The target was a DUF1806 family protein from Bacillaceae: MKPIQIEKVQEILETFENKDLYFHLETTSGAYAAQDKDKLAVGAYIRNGSIKFTNVKMAGSGPFRVGFKLNEGWMYAEGLTDYQLDDGRLLMAGHDSSGRLAVAVQLSYTPFD

The starting binder was a nanobody, numbered here sequentially along its chain: QVQLAETGGGLVQPGGARTLSCAASESIDNLKAMGWYRQAPGKPRELVAEISKFDIKRYGDSLKGRFTISRDNAANTVNLQMNNLAPEDTALYYCNAQLTINKMTFDYWGQGTQVTVSS

Structure prediction before any mutation:
Amino acid sequence: MKPIQIEKVQEILETFENKDLYFHLETTSGAYAAQDKDKLAVGAYIRNGSIKFTNVKMAGSGPFRVGFKLNEGWMYAEGLTDYQLDDGRLLMAGHDSSGRLAVAVQLSYTPFD
Amino acid sequence: QVQLAETGGGLVQPGGARTLSCAASESIDNLKAMGWYRQAPGKPRELVAEISKFDIKRYGDSLKGRFTISRDNAANTVNLQMNNLAPEDTALYYCNAQLTINKMTFDYWGQGTQVTVSS
């Protein structure tokens, strides 16, 4: 994982525009919420979903947010700090204050295992 | 303006292999992507393979791993290795290049090179 360089990651994201893709979108608040009786441990996950976006915009100065323009709506992820491009797959991730994964977005031309 | 020149087409026997090459008039490092499309008689043009400036590759669904796209920075070409060719691969193969200027993406096309797989 590397720290997000907004201009570079934006350029990578733009190469995926208007393509049929598989994606992961994951969020979790679990670690600290599970330690507090009055808070629910929550997560939301899309794994190996399908996406095609016409526009993409990364914004912020750290942590970053990314928005994907879909045909009938938008997909957003916030709290992003790091990225990795490996085997043609883009991973963007962010961590909570304890260093645990809090948000992840992955894009791929091929299905995830 | 990007000019594209395809080479490597011709007649090949079933089961054979062939490499297509596309030379670009611009440095391939400056293009958003390059790729190959094909059109057989009576069929629409279809994606064969594409490679982005970040070496991210995608392939047409019907190719099942028989084809490999690559960059040759020394030759300033993008190459398509085609293996285990069959009569259904007979088509005119077009090189494509994409250049983004001011957030607008422009496509450039070669004249095409014929690949014919004898039945």
């Amino acid at each position: 994982m590397k720290p997000i360089q907004i201009e570079k990651v934006q350029e990578i994201l733009e190469t995926f525009e208007n393509k049929d893709l598989y994606f992961h979108l994951e969020t979790t608040s679990g670690a600290y919420a599970a330690q507090d009786k009055d808070k629910l441990a929550v997560g939301a996950y899309i794994r190996n979903g399908s996406i095609k976006f016409t526009n993409v915009k990364m914004a912020g100065s750290g942590p970053f947010r990314v928005g994907f323009k879909l045909n009938e709506g938008w997909m957003y992820a916030e709290g992003l700090t790091d990225y990795q491009l490996d085997d043609g797959r883009l991973l963007m991730a962010g961590h909570d204050s304890s260093g645990r994964l809090a948000v992840a977005v992955q894009l791929s031309y091929t299905p995830f295992d | 303006q990007v000019q594209l020149a395809e080479t490597g087409g011709g007649l090949v026997q079933p089961g054979g292999a062939r490499t297509l090459s596309c030379a670009a008039s611009e440095s391939i490092d400056n293009l958003k992507a390059m790729g190959w499309y094909r059109q057989a008689p009576g069929k629409p043009r279809e994606l064969v393979a594409e490679i982005s400036k970040f070496d991210i590759k995608r392939y047409g669904d019907s190719l099942k791993g028989r084809f490999t796209i690559s960059r040759d920075n020394a030759a300033n070409t993008v190459n398509l290795q085609m293996n285990n060719l069959a009569p259904e691969d007979t088509a005119l193969y077009y090189c494509n290049a994409q250049l983004t200027i001011n957030k607008m993406t422009f496509d450039y096309w070669g004249q095409g090179t014929q690949v014919t797989v004898s039945s």

All structures and binding changes described here are computed predictions, not measurements.

## Design 1: I56L

Versus the starting nanobody, I56L was predicted to bind worse. Ile56, in CDR2, had nestled against the target's Phe16, Leu85, Gly88 and Tyr109, and with leucine the binder could not be placed reliably. Leucine is similarly hydrophobic but branches farther from the backbone, so this patch probably selects for shape. Ile56 stayed.

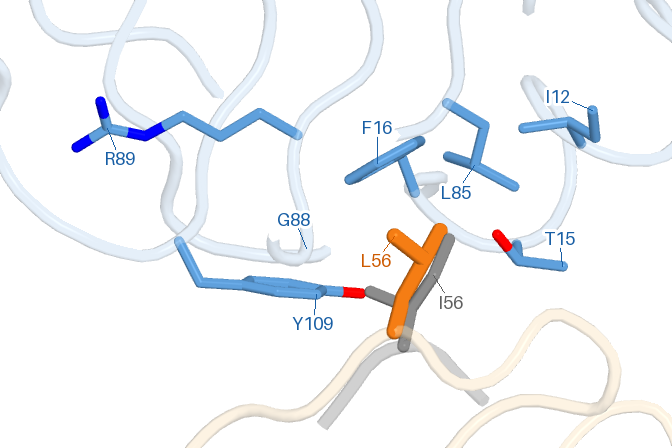
I56L, with the old side chain gray, the new one orange, and target residues Ile12, Thr15, Phe16, Leu85, Gly88, Arg89 and Tyr109 blue. These views use one predicted model apiece and draw its polar contacts as dashes; the text follows the consensus of the predictions, so the two can differ.

## Design 2: N102D

Basically, N102D pushed predicted binding sharply upward. The mutation turned an amide in CDR3 into a carboxylate of similar size. Neither side chain made a lasting contact with the target, so the contacts do not explain the gain. This became the best design so far.

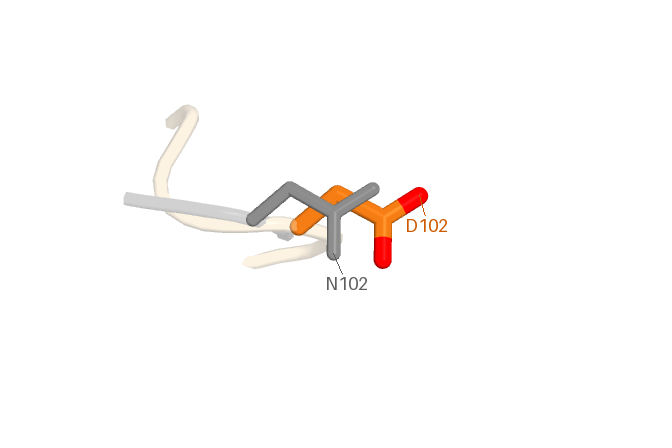
N102D, with no target residue close enough to draw.

## Design 3: S52H+F54Y

Within CDR2, S52H+F54Y strongly disfavored binding in the prediction and was dropped. Both original residues had rested on a target helix, Ser52 against its Thr15 and Phe54 across its Glu11, Ile12 and Thr15. The variant had no convincing bound position. Histidine may have crowded the helix, or the tyrosine hydroxyl may have been hard to accommodate.

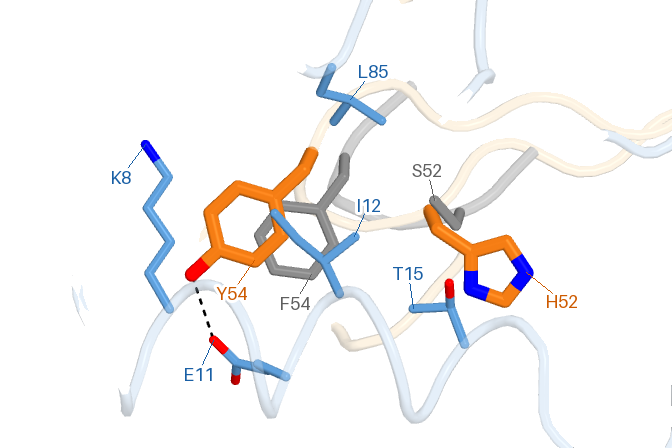
S52H+F54Y beside target Lys8, Glu11, Ile12, Thr15 and Leu85.

## Design 4: K53S+R58Y

Against the best design so far, K53S+R58Y was predicted to bind far worse. In CDR2, Lys53 had formed a salt bridge with target Glu11, while Arg58 had lain against target Lys19 and Tyr109. Tyrosine would remove the positive charge beside Lys19, but serine could not replace the bridge. The modelled complex was too uncertain to show new contacts, and neither mutation was kept.

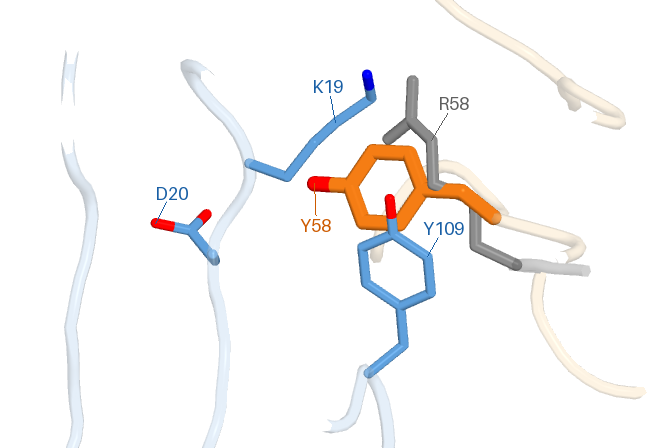
R58Y near target Lys19, Asp20 and Tyr109.

## Design 5: F54Y+I56Y

F54Y+I56Y drove computed binding steeply downward and was discarded. The binder's Phe54 and Ile56 had covered a largely nonpolar target surface that included Ile12, Phe16 and Leu85. With tyrosines there, no dependable arrangement emerged. Added bulk and hydroxyl groups may suit that surface poorly, though the two effects could not be separated.

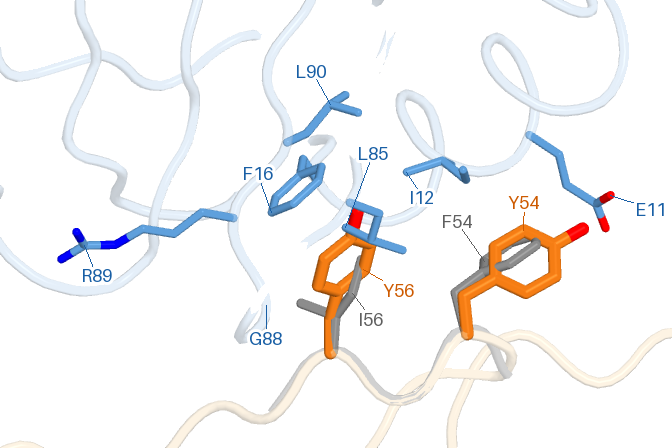
F54Y+I56Y laid onto the earlier design's pose, near target Glu11, Ile12, Phe16, Leu85 and Gly88.

## Design 6: Q98E

In CDR3, Q98E had a roughly neutral influence on predicted binding. Gln98 had made no consistent contact, whereas the new glutamate formed a salt bridge with Lys19 in a target loop. The cost of drawing charged groups out of water may have offset their attraction. The best design so far kept Gln98.

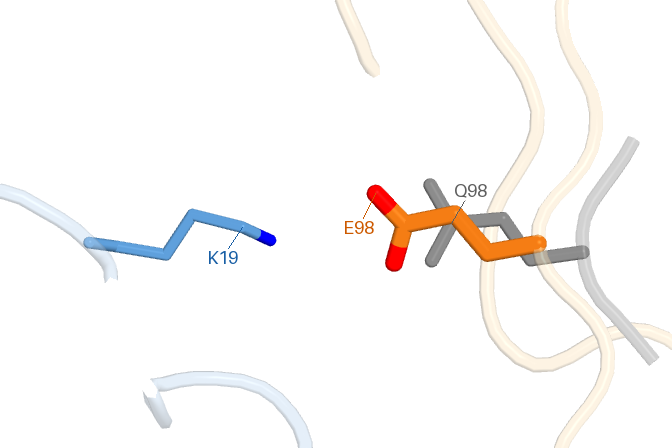
Q98E with target Lys19.

## Design 7: I56Q+R58E

Compared with the best design so far, I56Q+R58E bound far worse in the prediction and was set aside. Replacing the binder's Arg58 with glutamate could in principle have turned repulsion from target Lys19 into attraction, but the binder's placement became uncertain. Arginine's packing against target Tyr109 may have been missed, or polar glutamine may have been a poor partner for target Phe16 and Leu85.

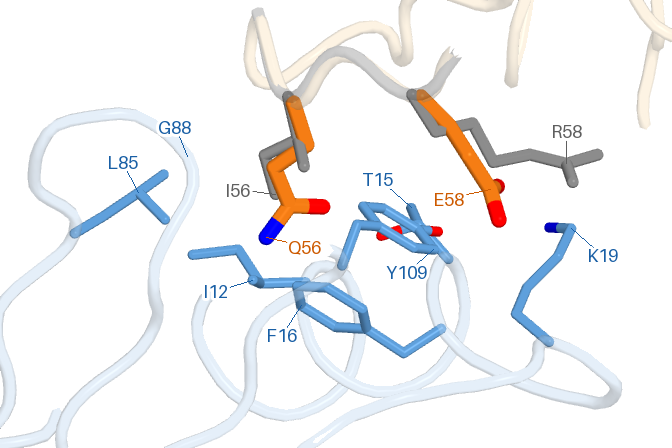
I56Q+R58E laid onto the earlier design's pose, near target Phe16, Lys19, Leu85, Gly88 and Tyr109.

## Design 8: S52F+F54G

S52F+F54G sent modelled binding far downward and was not retained. In effect, the pair moved an aromatic ring along CDR2, from a position covering target Glu11, Ile12 and Thr15 to one where a small serine had met Thr15. No trustworthy complex resulted. The ring may not have fitted there, and glycine could have left the helix uncovered and loosened the loop.

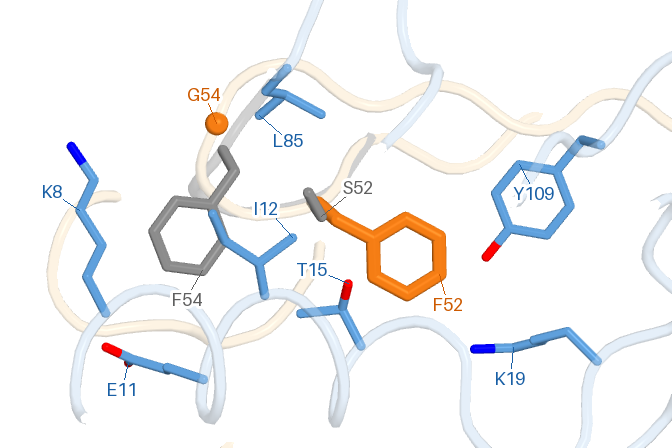
S52F+F54G laid onto the earlier design's pose, near target Glu11, Ile12, Thr15 and Lys19.

## Design 9: I56V+D102G

Across CDR2 and CDR3, I56V+D102G heavily disfavored predicted binding, leaving the binder without a well-defined position. Valine offered less side chain than isoleucine to the patch around target Phe16 and Leu85, while glycine removed the aspartate that had helped in design 2. Either could have caused the loss, and both were dropped.

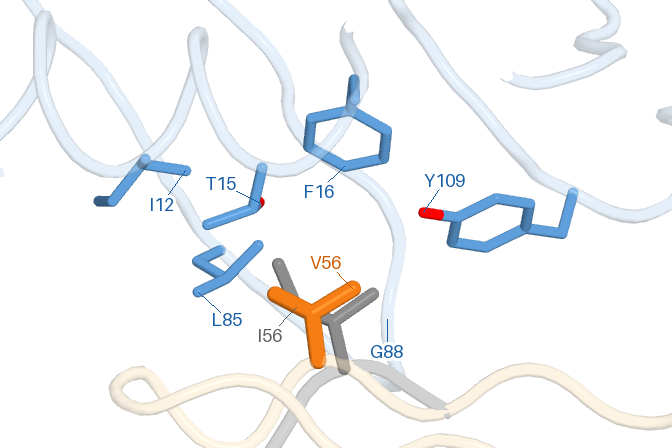
I56V among target Ile12, Thr15, Phe16, Leu85, Gly88 and Tyr109.

## Design 10: I101L

Versus the best design so far, I101L was computed to bind worse. Neither isoleucine nor leucine at this CDR3 position engaged the target consistently, so the contacts offer no explanation. Ile101 stayed.

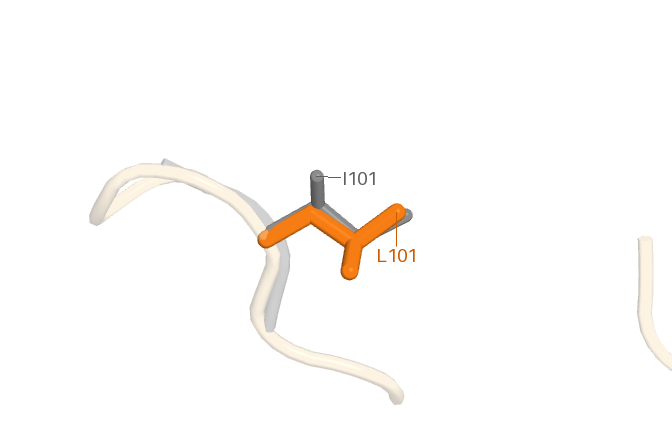
I101L, with no target residue near enough to show.

## Design 11: Q98E+L99K

Basically, Q98E+L99K in CDR3 pushed predicted binding upward. Glu98 again paired with target Lys19, while Lys99, like the leucine before it, had no regular partner on the target. Over in CDR1, Lys32 gained a salt bridge to target Glu17. Since Q98E alone had been about neutral, L99K appeared to make the difference, at least alongside Glu98, perhaps by shifting how the loops sat. Both mutations were carried forward.

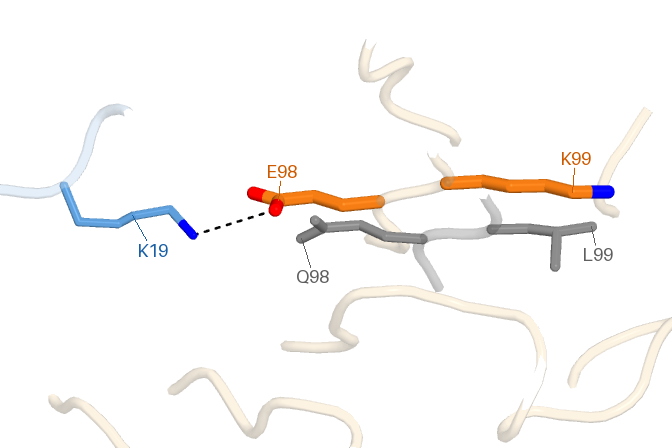
Q98E+L99K with target Lys19.

## Design 12: E50D+M104E

Within the binding loops, E50D+M104E favored modelled binding, and both mutations were kept. Glu50 in CDR2 had formed a salt bridge with target Lys19, which the shorter aspartate only grazed. That bridge may have been dispensable now that the binder's Glu98 served the same lysine. Position 104 in CDR3 had no persistent contact before or after, so the contacts do not explain the gain, and neither mutation can be credited alone.

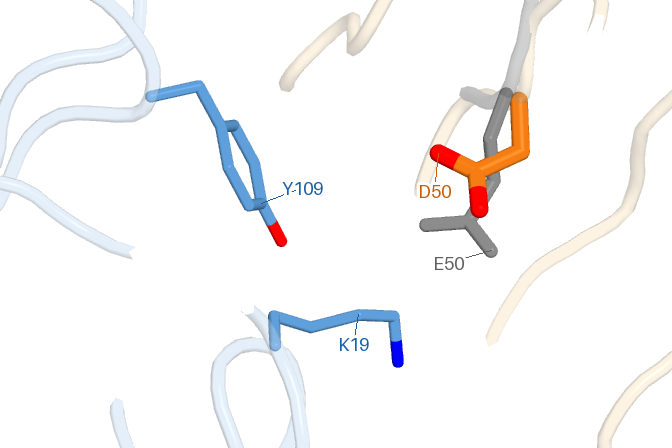
E50D near target Lys19 and Tyr109.

## Design 13: I56L+E98S

Relative to the best design so far, I56L+E98S was predicted to bind far worse. Leu56 still met the target's Phe16, Leu85 and Gly88 but lost isoleucine's contact with Tyr109. Ser98 gave up the salt bridge to target Lys19, and the one between binder Lys32 and target Glu17 also disappeared. Poorer packing and lost charge pairing may both have contributed, and the pair was rejected.

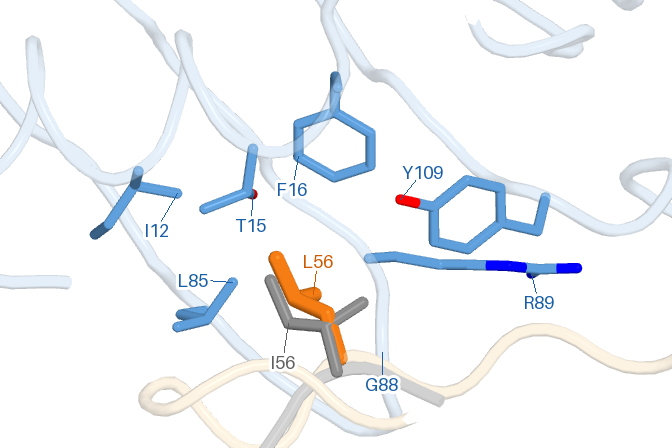
I56L among target Ile12, Thr15, Phe16, Leu85, Gly88, Arg89 and Tyr109.

## Design 14: K32E+K57R

K32E+K57R pulled computed binding sharply downward and was not kept. The binder's Lys32 had hydrogen-bonded to the backbone of target Glu14, leaned on Thr15 and paired with Glu17, whereas Lys57 in CDR2 had only brushed target Tyr109. The variant could not be positioned with confidence. A carboxylate facing that acidic stretch seems the likelier cause, although K32E was not tried alone.

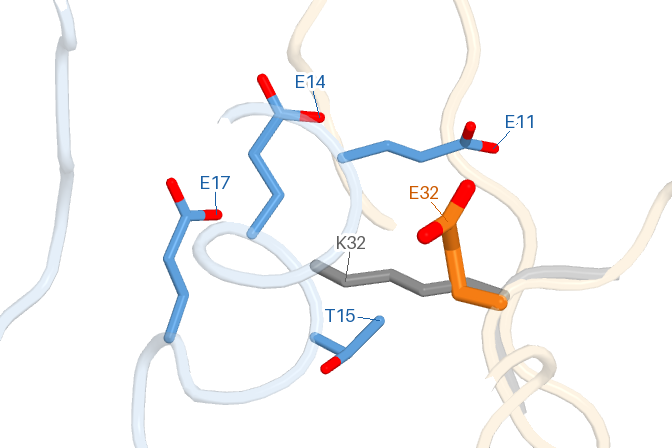
K32E laid onto the earlier design's pose, beside target Glu11, Glu14, Thr15 and Glu17.

## Design 15: K32H+E98W

In CDR1 and CDR3, K32H+E98W strongly disfavored predicted binding and was discarded. It replaced the salt-bridge partners of target Glu17 and Lys19, and no clear binding mode remained. Histidine is shorter than lysine and mostly uncharged, and tryptophan is bulky and neutral, so probably neither could supply the charge pairing with this target loop.

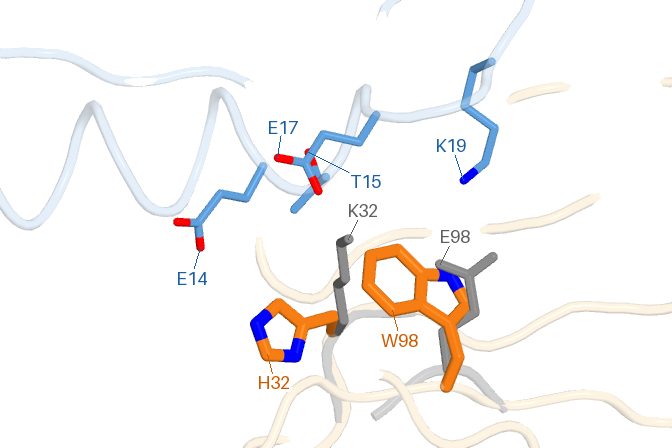
K32H+E98W laid onto the earlier design's pose, beside target Glu14, Thr15, Glu17 and Lys19.

## Design 16: K57E+E104R

Versus the best design so far, K57E+E104R was predicted to bind about equally well. Binder position 57 just skimmed target Tyr109 with either side chain, and position 104 still had no stable contact. Both sites seemed peripheral enough to tolerate charge reversal, though opposing effects could have cancelled. The pair was not adopted.

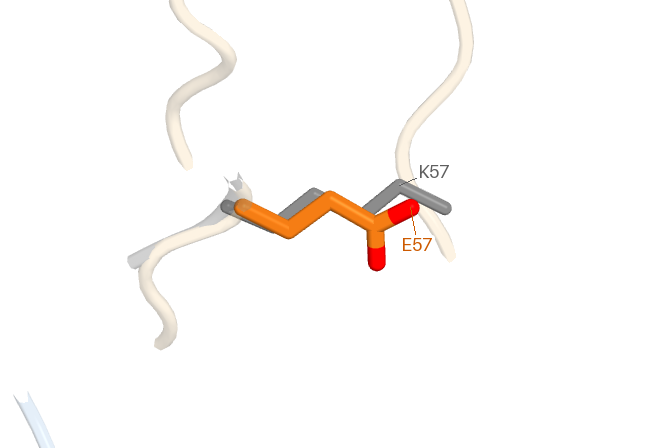
K57E, with no target residue close enough to draw.

## What the predictions favored

The best design overall was design 12, which carried E50D+Q98E+L99K+N102D+M104E and was predicted to bind far better than the start, with a confidently modelled interface: QVQLAETGGGLVQPGGARTLSCAASESIDNLKAMGWYRQAPGKPRELVADISKFDIKRYGDSLKGRFTISRDNAANTVNLQMNNLAPEDTALYYCNAEKTIDKETFDYWGQGTQVTVSS

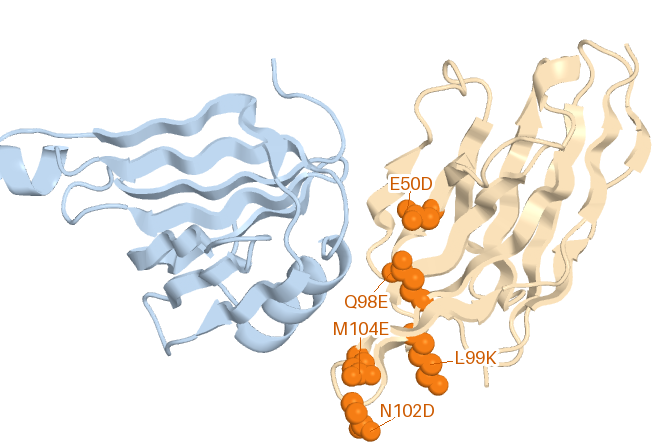
The whole final complex, with the target pale blue, the binder pale orange and the side chains that differ from the start as orange spheres.

The predictions favored a binder whose CDR2 fitted closely over the target helix and the nonpolar patch beside it. That meant a small serine at 52 against target Thr15, phenylalanine at 54 across target Glu11, Ile12 and Thr15, and isoleucine at 56 among target Phe16, Leu85, Gly88 and Tyr109. Around this core, the binder's Lys32, Lys53 and Glu98 supplied opposite charges to the target's Glu17, Glu11 and Lys19, respectively. Its long Arg58 lay along target Lys19 and Tyr109 despite the neighboring positive charge. In CDR3, the predictions also preferred Asp102, Ile101 and, alongside Glu98, Lys99, although none held a steady contact.

They argued against reshaping binder position 56, where even leucine was worse. On the less direct evidence of paired mutations, they also argued against adding bulk at 52, altering the ring at 54, replacing Arg58, or removing the charges at 32, 53 and 98.